Target, a C40 family peptidase from Paenibacillus: MNIQVKRKPKLTIKTSGEKIIKEGCKYLSTPYRWGAKPFQTSEFDCSSFVQFLYGRFRIIFPRTSREQCLLGEKVEKDQLKRGDLLFFTNRMRCKKKGIERVAHIAIFLGDNKMLHSCRYKGVTVSKFSEIINEAKQKRWSDYYLFARRLPDYMESLVGDNTSSAKKEYQVSVSTSARVTAGKRKKQKAGLI

Starting design, a 64-residue minibinder: MRELTPEERERIMAIIARFMGPESLENYDPENDPSVAYFMDKFGLSREEIVALIREVVERHRRQ

Predicted complex (target, then binder):
């Protein structure tokens, strides 16, 4: 099937941060599961939650927060608006480089609050000041990396936003794919 | 029903692969895939066409 043959309205789809927030609030208390299957509502991880919300508005998001952090334009912390996507590292990833540091995504609500699906609480509203590492007294704000703002309308296609971002993403994916594929890679030699 | 060109197939499969992600592709369960209906709507393809594309994406992932 040719993508153009699919009679969708112009591939630019209008949405707003307020529409995403309103939709997301319908899912408060949904349990967290790392690796949750995409586009279901019984459980989410941080990136599948955001992927689901944008999918409700026919915008295809990639599966992982590392891929999602490449979308839209970077926003400085003092210019945050409701609906901006917030990206965080964590204890396990904080020493990695570039986008590999990204471990979590949330949606800014204003007033130092965010809507997200997080471990232990599921879909919830958290403050930047909330302590999430008791042993080291670390808060969400201590793990904050950067924010992204999506345009009011987007094409529905994955990974087509910036050439620089594509370059960084491509390098990371290749490394991961090789490690994953090394276990049982079977060559199709001699089949056809 | 119109056959996809090779270029159309590759583009759709690439979108599916990024949407599913490596964990879902490694542990793919065709009996429980809520994304099929979403892809049917998104691409205007039948269930059979989408399932065939997803199976090919899964197969390629396993060979990497």
């Amino acid at each position: 099937m040719n993508i153009q043959v699919k009679r969708k309205p112009k591939l630019t789809i209008k949405t707003s941060g307020e529409k995403i927030i309103k939709e997301g609030c319908k899912y408060l208390s949904t349990p967290y599961r790392w690796g949750a299957k995409p586009f279901q509502t019984s459980e989410f991880d941080c990136s599948s939650f955001v992927q689901f919300l944008y999918g409700r508005f026919r915008i295809i998001f990639p599966r992982t927060s590392r891929e999602q952090c490449l979308l839209g334009e970077k926003v400085e912390k003092d210019q945050l608006k409701r609906g901006d996507l917030l990206f965080f590292t964590n204890r396990m990833r904080c020493k990695k480089k570039g986008i590999e540091r990204v471990a979590h995504i949330a949606i800014f609500l204003g007033d130092n609050k965010m809507l997200h699906s997080c471990r232990y609480k599921g879909v919830t509203v958290s403050k930047f000041s909330e302590i999430i590492n008791e042993a080291k007294q670390k808060r969400w704000s201590d793990y904050y990396l950067f924010a992204r703002r999506l345009p009011d309308y987007m094409e529905s296609l994955v990974g087509d936003n910036t050439s620089s971002a594509k370059k960084e993403y491509q390098v990371s994916v290749s490394t991961s794919a090789r490690v994953t594929a090394g276990k049982r890679k079977k060559q199709k030699a001699g089949l056809i | 029903m119109r056959e996809l060109t090779p270029e159309e197939r590759e583009r759709i499969m690439a979108i599916i692969a990024r949407f599913m992600g490596p964990e879902s592709l490694e542990n793919y369960d065709p009996e429980n895939d809520p994304s099929v209906a979403y892809f049917m709507d998104k691409f205007g393809l039948s269930r059979e066409e989408i399932v065939a594309l997803i199976r090919e994406v899964v197969e390629r992932h396993r060979r990497q």

The site takes in two loop stretches of the target, W34 to Q40 and R58 to R63, along with the helical residues Q51, G55 and E67. The starting design has no reliable placement on the target. Every structure and outcome here comes from computation, and none is measured. Mutations are always in the binder.

Q: Is the variant with M20->W and F43->H predicted to bind more strongly than the starting design?

A: No, weaker. The pair puts a bulky aromatic in helix 1 and a more polar ring in helix 3. Neither design has a dependable pose, so contacts cannot explain the drop.

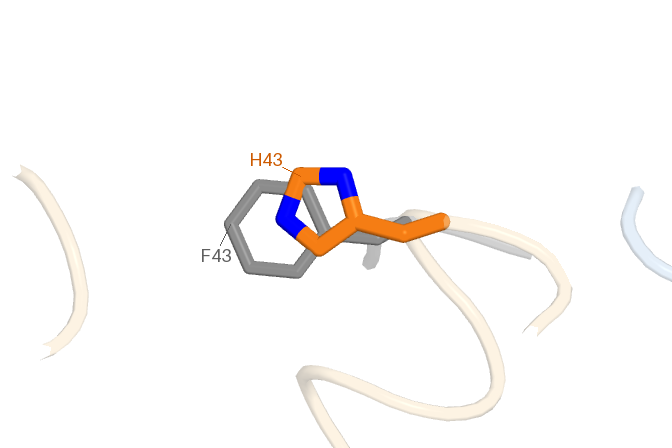
F43->H, old binder overlaid on the new pose, with the old side chain gray, the new one orange and no target residue (blue in these close-ups) near enough to draw. Only one of the repeated predictions is pictured each time, with dashes for its possible hydrogen bonds; the text counts only contacts that most of the models share.

Q: Plainly, does R11->F help or harm predicted binding?

A: It harms. A positive charge in helix 1 gives way to a hydrophobic ring, but the binder remains unplaced and the cause is unclear.

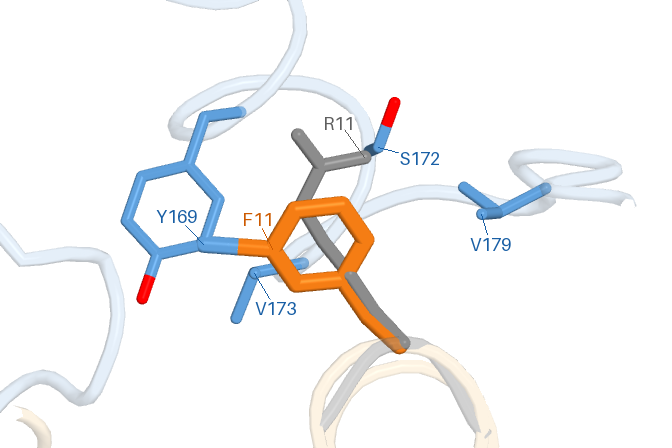
R11->F with target Y169, S172, V173 and V179, old binder overlaid on the new pose.

Q: Are L45->V and R63->S together expected to enhance or reduce affinity?

A: Neither. Shortening these binder side chains, in a loop and in helix 4, still yields no trustworthy pose. The starting design remains the running best.

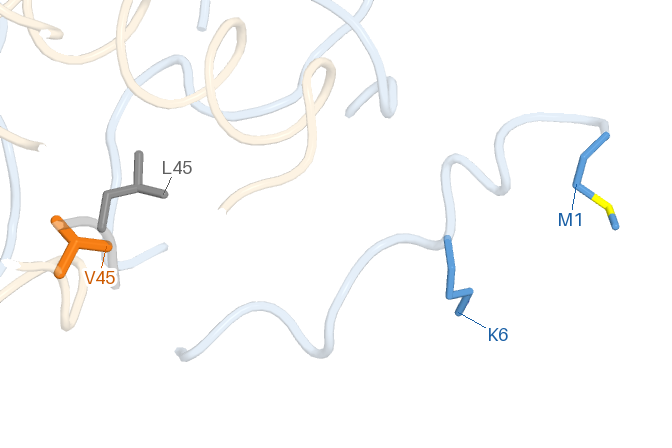
L45->V with target M1 and K6.

Q: Do M20->Y and S24->Q make a stronger predicted binder than the running best?

A: Yes, stronger, and both carry forward. A credible pose now appears. Y20 in helix 1 rests against target P38, while Q24 in helix 2 lies along target K37 and P38. Aromatic rings pair well with proline, and glutamine reaches farther than serine, so either could be helping to seat the binder.

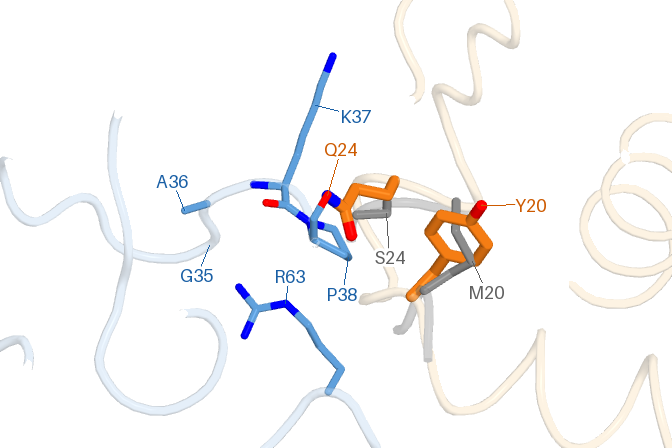
M20->Y and S24->Q with target G35 to P38 and R63, old binder overlaid on the new pose.

Q: In the model, does I15->Y help or harm binding?

A: It harms greatly. I15 in helix 1 makes a hydrophobic contact with target I60, and with tyrosine the binder loses its defined placement. A long ring with a polar tip may fit poorly where a compact aliphatic group sits.

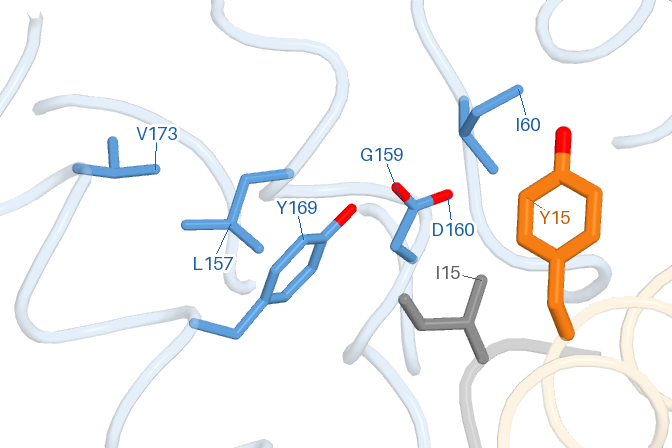
I15->Y with target I60, L157, G159, D160, Y169 and V173.

Q: Is R18->S expected to raise or lower affinity?

A: Expected to lower it sharply, and the pose becomes uncertain. R18 in helix 1 forms a backbone-to-backbone hydrogen bond with target R63. Serine has the same backbone atoms, so that bond alone does not explain the loss. Arginine's length, charge or greater liking for helices may matter.

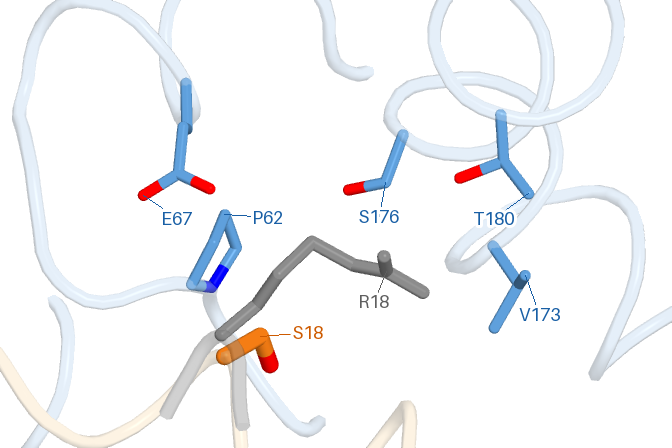
R18->S with target P62, E67, V173, S176 and T180, the variant overlaid on the earlier pose.

Q: Is the variant with R18->Q and S35->L a stronger predicted binder than the running best?

A: No, far weaker, with no reliable pose. The running best has R18 bonded to the backbone of target R63, and the small S35 of helix 3 against target F39. Both replacements of R18 remove its charge, which suggests a role for it, but leucine could also crowd target F39.

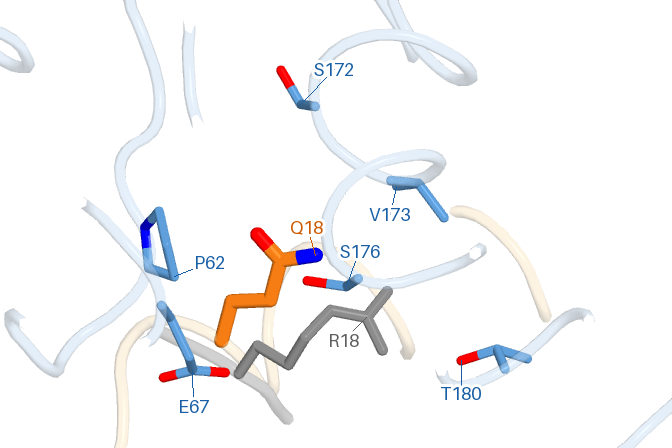
R18->Q with target P62, E67, S172, V173, S176 and T180, the variant overlaid on the earlier pose.

Q: Is P34->R predicted to help or harm binding?

A: To harm it. Binder P34, in the loop before helix 3, sits against the ring of target F39, and the arginine variant cannot be placed with confidence. Proline both stiffens a loop and offers a nonpolar face, and a flexible, charged side chain probably substitutes poorly.

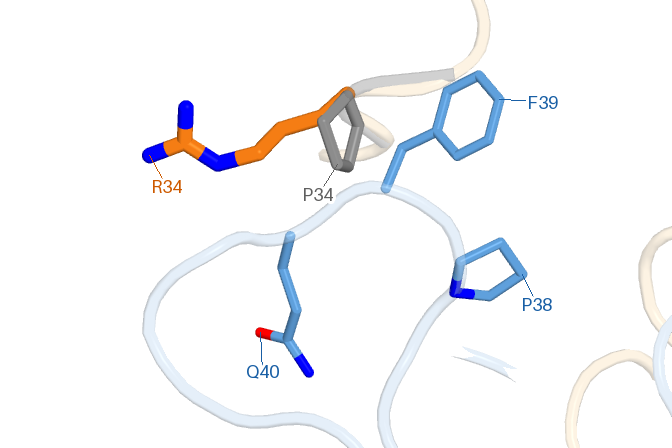
P34->R with target P38, F39 and Q40, the variant overlaid on the earlier pose.

Q: Should we expect F19->M to enhance or reduce affinity?

A: To reduce it. F19 in helix 1 nestles against target P38, F39 and Q51, with a backbone hydrogen bond to Q51. With methionine the pose is no longer dependable. Hydrophobicity alone seems insufficient here, and a flat, rigid ring may be the better fit.

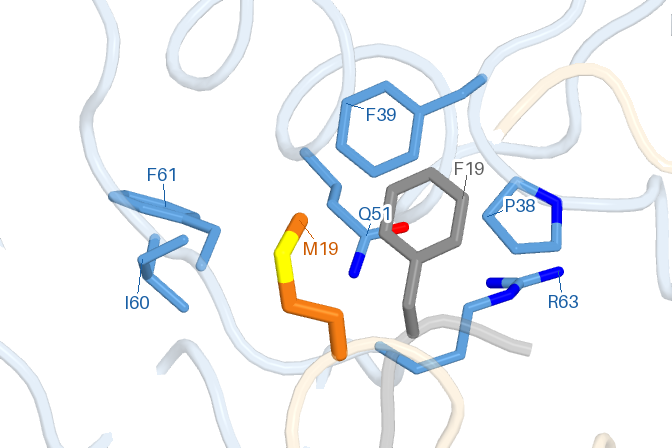
F19->M with target P38, F39, Q51, I60, F61 and R63.

Q: Do Q24->F and F43->R give stronger modelled binding than the running best?

A: No, weaker, and the placement is again in doubt. Q24 lies along target K37 and P38, and F43 in helix 3 touches target I60 and V158. One mutation removes a polar amide, and the other brings charge to a hydrophobic contact. Either could be responsible.

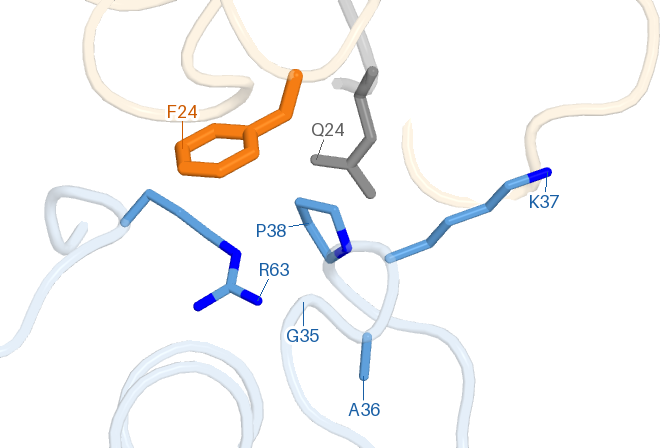
Q24->F with target G35 to P38 and R63, the variant overlaid on the earlier pose.

Q: Put plainly, does K42->R help or harm predicted binding?

A: It helps greatly and joins the running best. K42 in helix 3 hydrogen-bonds to the backbone of target R58 and touches target I60. In a shifted pose, R42 keeps the bond and leans on R58 itself instead of I60. The charge is unchanged, so the gain may come from arginine's flat guanidinium group, which offers more hydrogen-bond donors and a broader packing surface.

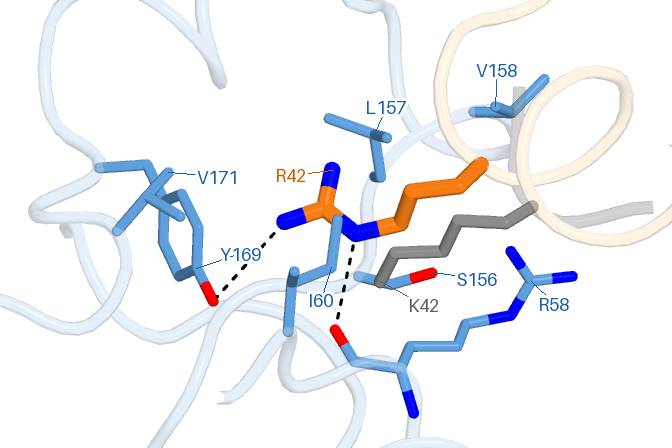
K42->R with target R58, I60, S156, L157, V158, Y169 and V171.

Q: Are I15->V and F19->M together expected to enhance or reduce affinity?

A: Expected to reduce it. V15 keeps target I60 and adds V158. M19 retains target F39, Q51 and I60 but lets go of P38. As the pose moves, binder S35 gains target F39, but binder P34 loses it, Y38 leaves target I60, and Q24 loses a hydrogen bond to the backbone of target G35. Since F19->M already lowers predicted binding alone, valine's own effect is unknown.

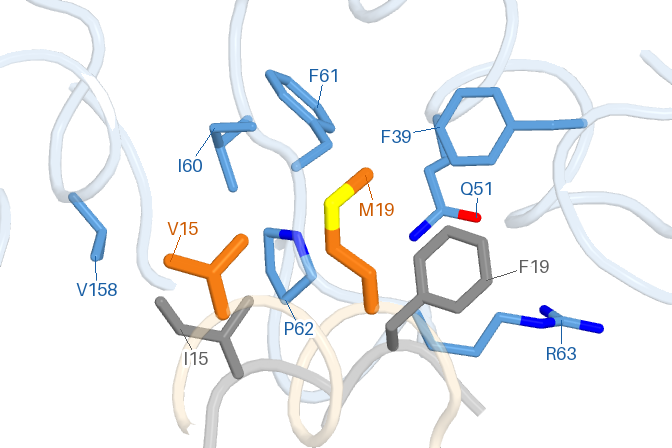
I15->V and F19->M with target F39, Q51, I60 to R63 and V158.

Q: Is Y38->M predicted to bind more strongly than the running best?

A: Yes, stronger, so it is kept. Y38 in helix 3 touches target F39, G55 and I60, and methionine keeps F39 and I60. The binder resettles, bringing its Q24 onto target K37, its S35 onto target F39 and its own F39 onto target I60. This largely nonpolar patch may prefer a side chain without tyrosine's hydroxyl.

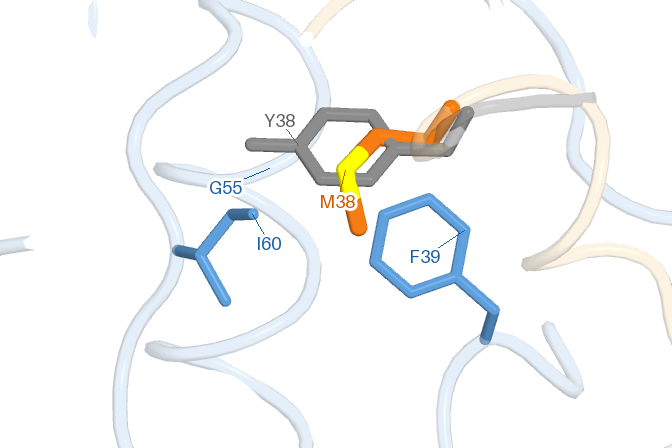
Y38->M with target F39, G55 and I60, old binder overlaid on the new pose.

Q: Do E23->R and M38->F help or harm binding in the prediction?

A: They help, and both carry forward. E23 in helix 2 only grazes target W34, whereas R23 lies against W34 and G35, as suits arginine's tendency to pair with aromatic rings. F38 holds target F39 and I60 and adds G55 and R58, restoring a ring without the hydroxyl. The pose shifts, and the previous round's gains at binder Q24, S35 and F39 disappear. The credit cannot be divided between the two mutations.

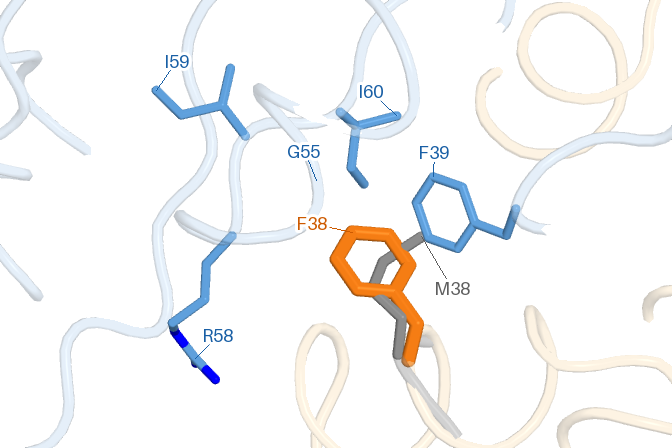
M38->F with target F39, G55 and R58 to I60, old binder overlaid on the new pose.

Q: Is E3->N expected to be affinity-enhancing or affinity-reducing?

A: Expected to be neither, and E3 stays. The pose moves, but neither side chain at this loop position near the binder's N-terminus makes lasting contact with the target, which may be why removing the charge matters little.

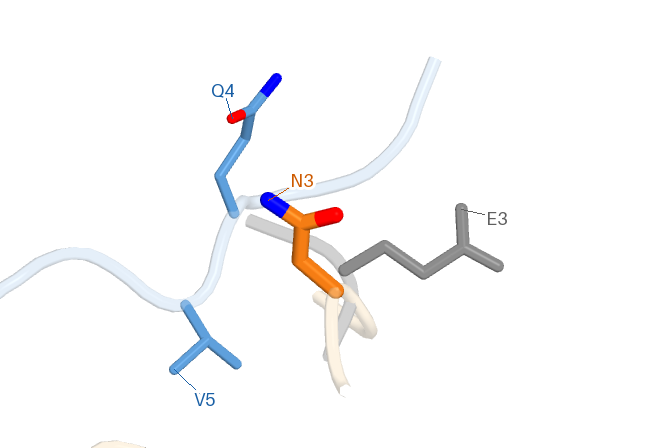
E3->N with target Q4 and V5.

Q: Do P34->V and F43->M make a stronger predicted binder than the running best?

A: No, weaker. V34 still touches target F39. M43 reaches target V158 but gives up F43's contact with target I60 and its backbone hydrogen bond to target R7. In the altered pose, binder Q24 regains target K37 and binder F39 regains target I60, yet R42 comes close to the like charge of target R58. That repulsion, the lost ring or a looser loop could each contribute.

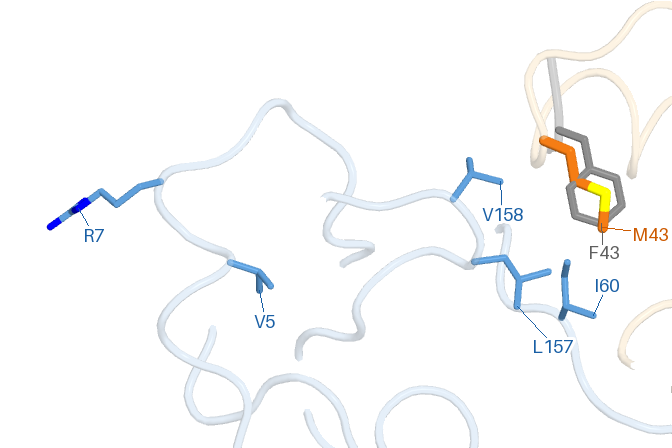
F43->M with target V5, R7, I60, L157 and V158.

Q: Does F19->W help or harm modelled binding?

A: It harms. Tryptophan keeps target P38, F39, Q51 and I60, along with the backbone hydrogen bond to Q51. The pose shifts, however, and binder F38 loses target R58 while P34 gains target Q40. The contacts explain little, but together with the methionine result this suggests that phenylalanine's size and shape suit the spot.

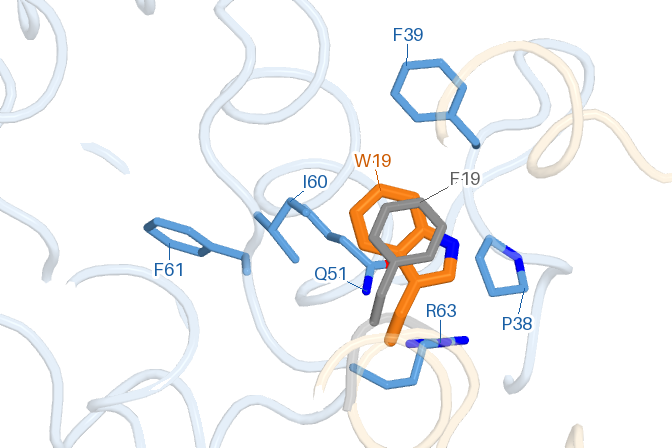
F19->W with target P38, F39, Q51, I60, F61 and R63.

Q: Is F39->L expected to enhance or reduce affinity?

A: Expected to enhance it, and it is kept. Neither phenylalanine nor leucine at this helix 3 position of the binder touches the target consistently. The gains appear nearby as the pose adjusts: binder N32 makes a backbone hydrogen bond to target K37, P34 meets target Q40, and S35 returns to target F39. The smaller side chain may act indirectly, letting the helix and the loop before it settle differently.

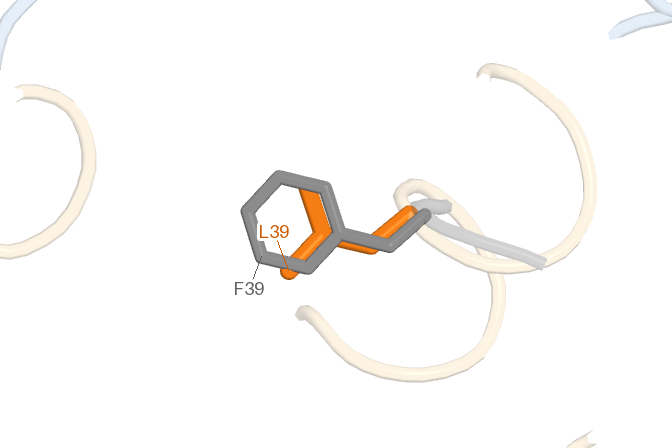
F39->L, old binder overlaid on the new pose, with no target residue near enough to draw.

The best design overall carries Y20, R23, Q24, F38, L39 and R42. It has a confidently modelled interface and is predicted to bind far better than the starting design.

Final design: MRELTPEERERIMAIIARFYGPRQLENYDPENDPSVAFLMDRFGLSREEIVALIREVVERHRRQ

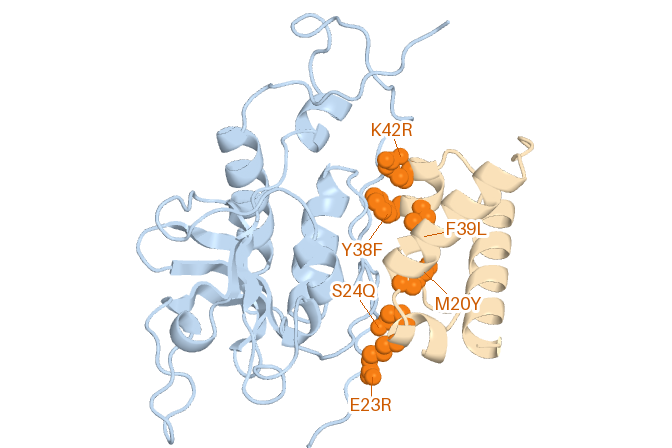
The final complex, target pale blue and binder pale orange, with side chains that differ from the start as orange spheres.

The predictions favor a binder that covers target P38, F39 and I60 with well-fitted, mostly nonpolar side chains. Binder F19 touches all of these and makes a backbone hydrogen bond to target Q51. I15 and F43 rest on target I60, and Y20 on target P38. Position 38 spans target F39 and I60 and fares best with a hydrophobe lacking a hydroxyl, while compact P34 and S35 also sit against target F39. Just off the interface, leucine is preferred to phenylalanine at binder position 39.

Around this core, the models favor long polar side chains. Binder R42, a large predicted gain over lysine, bonds to the backbone of target R58 and finally touches I60 too, while D41 forms a salt bridge with R58. R18 pairs its backbone with that of target R63 and lies against target E67. R23 covers target W34, and Q24 bonds to the backbones of target G35 and A36, though neither is tested alone.

The predictions argue against tyrosine at binder position 15, serine at 18, methionine or tryptophan at 19, and arginine at 34. Replacing F43 also looks unfavorable, but that evidence comes only from paired mutations.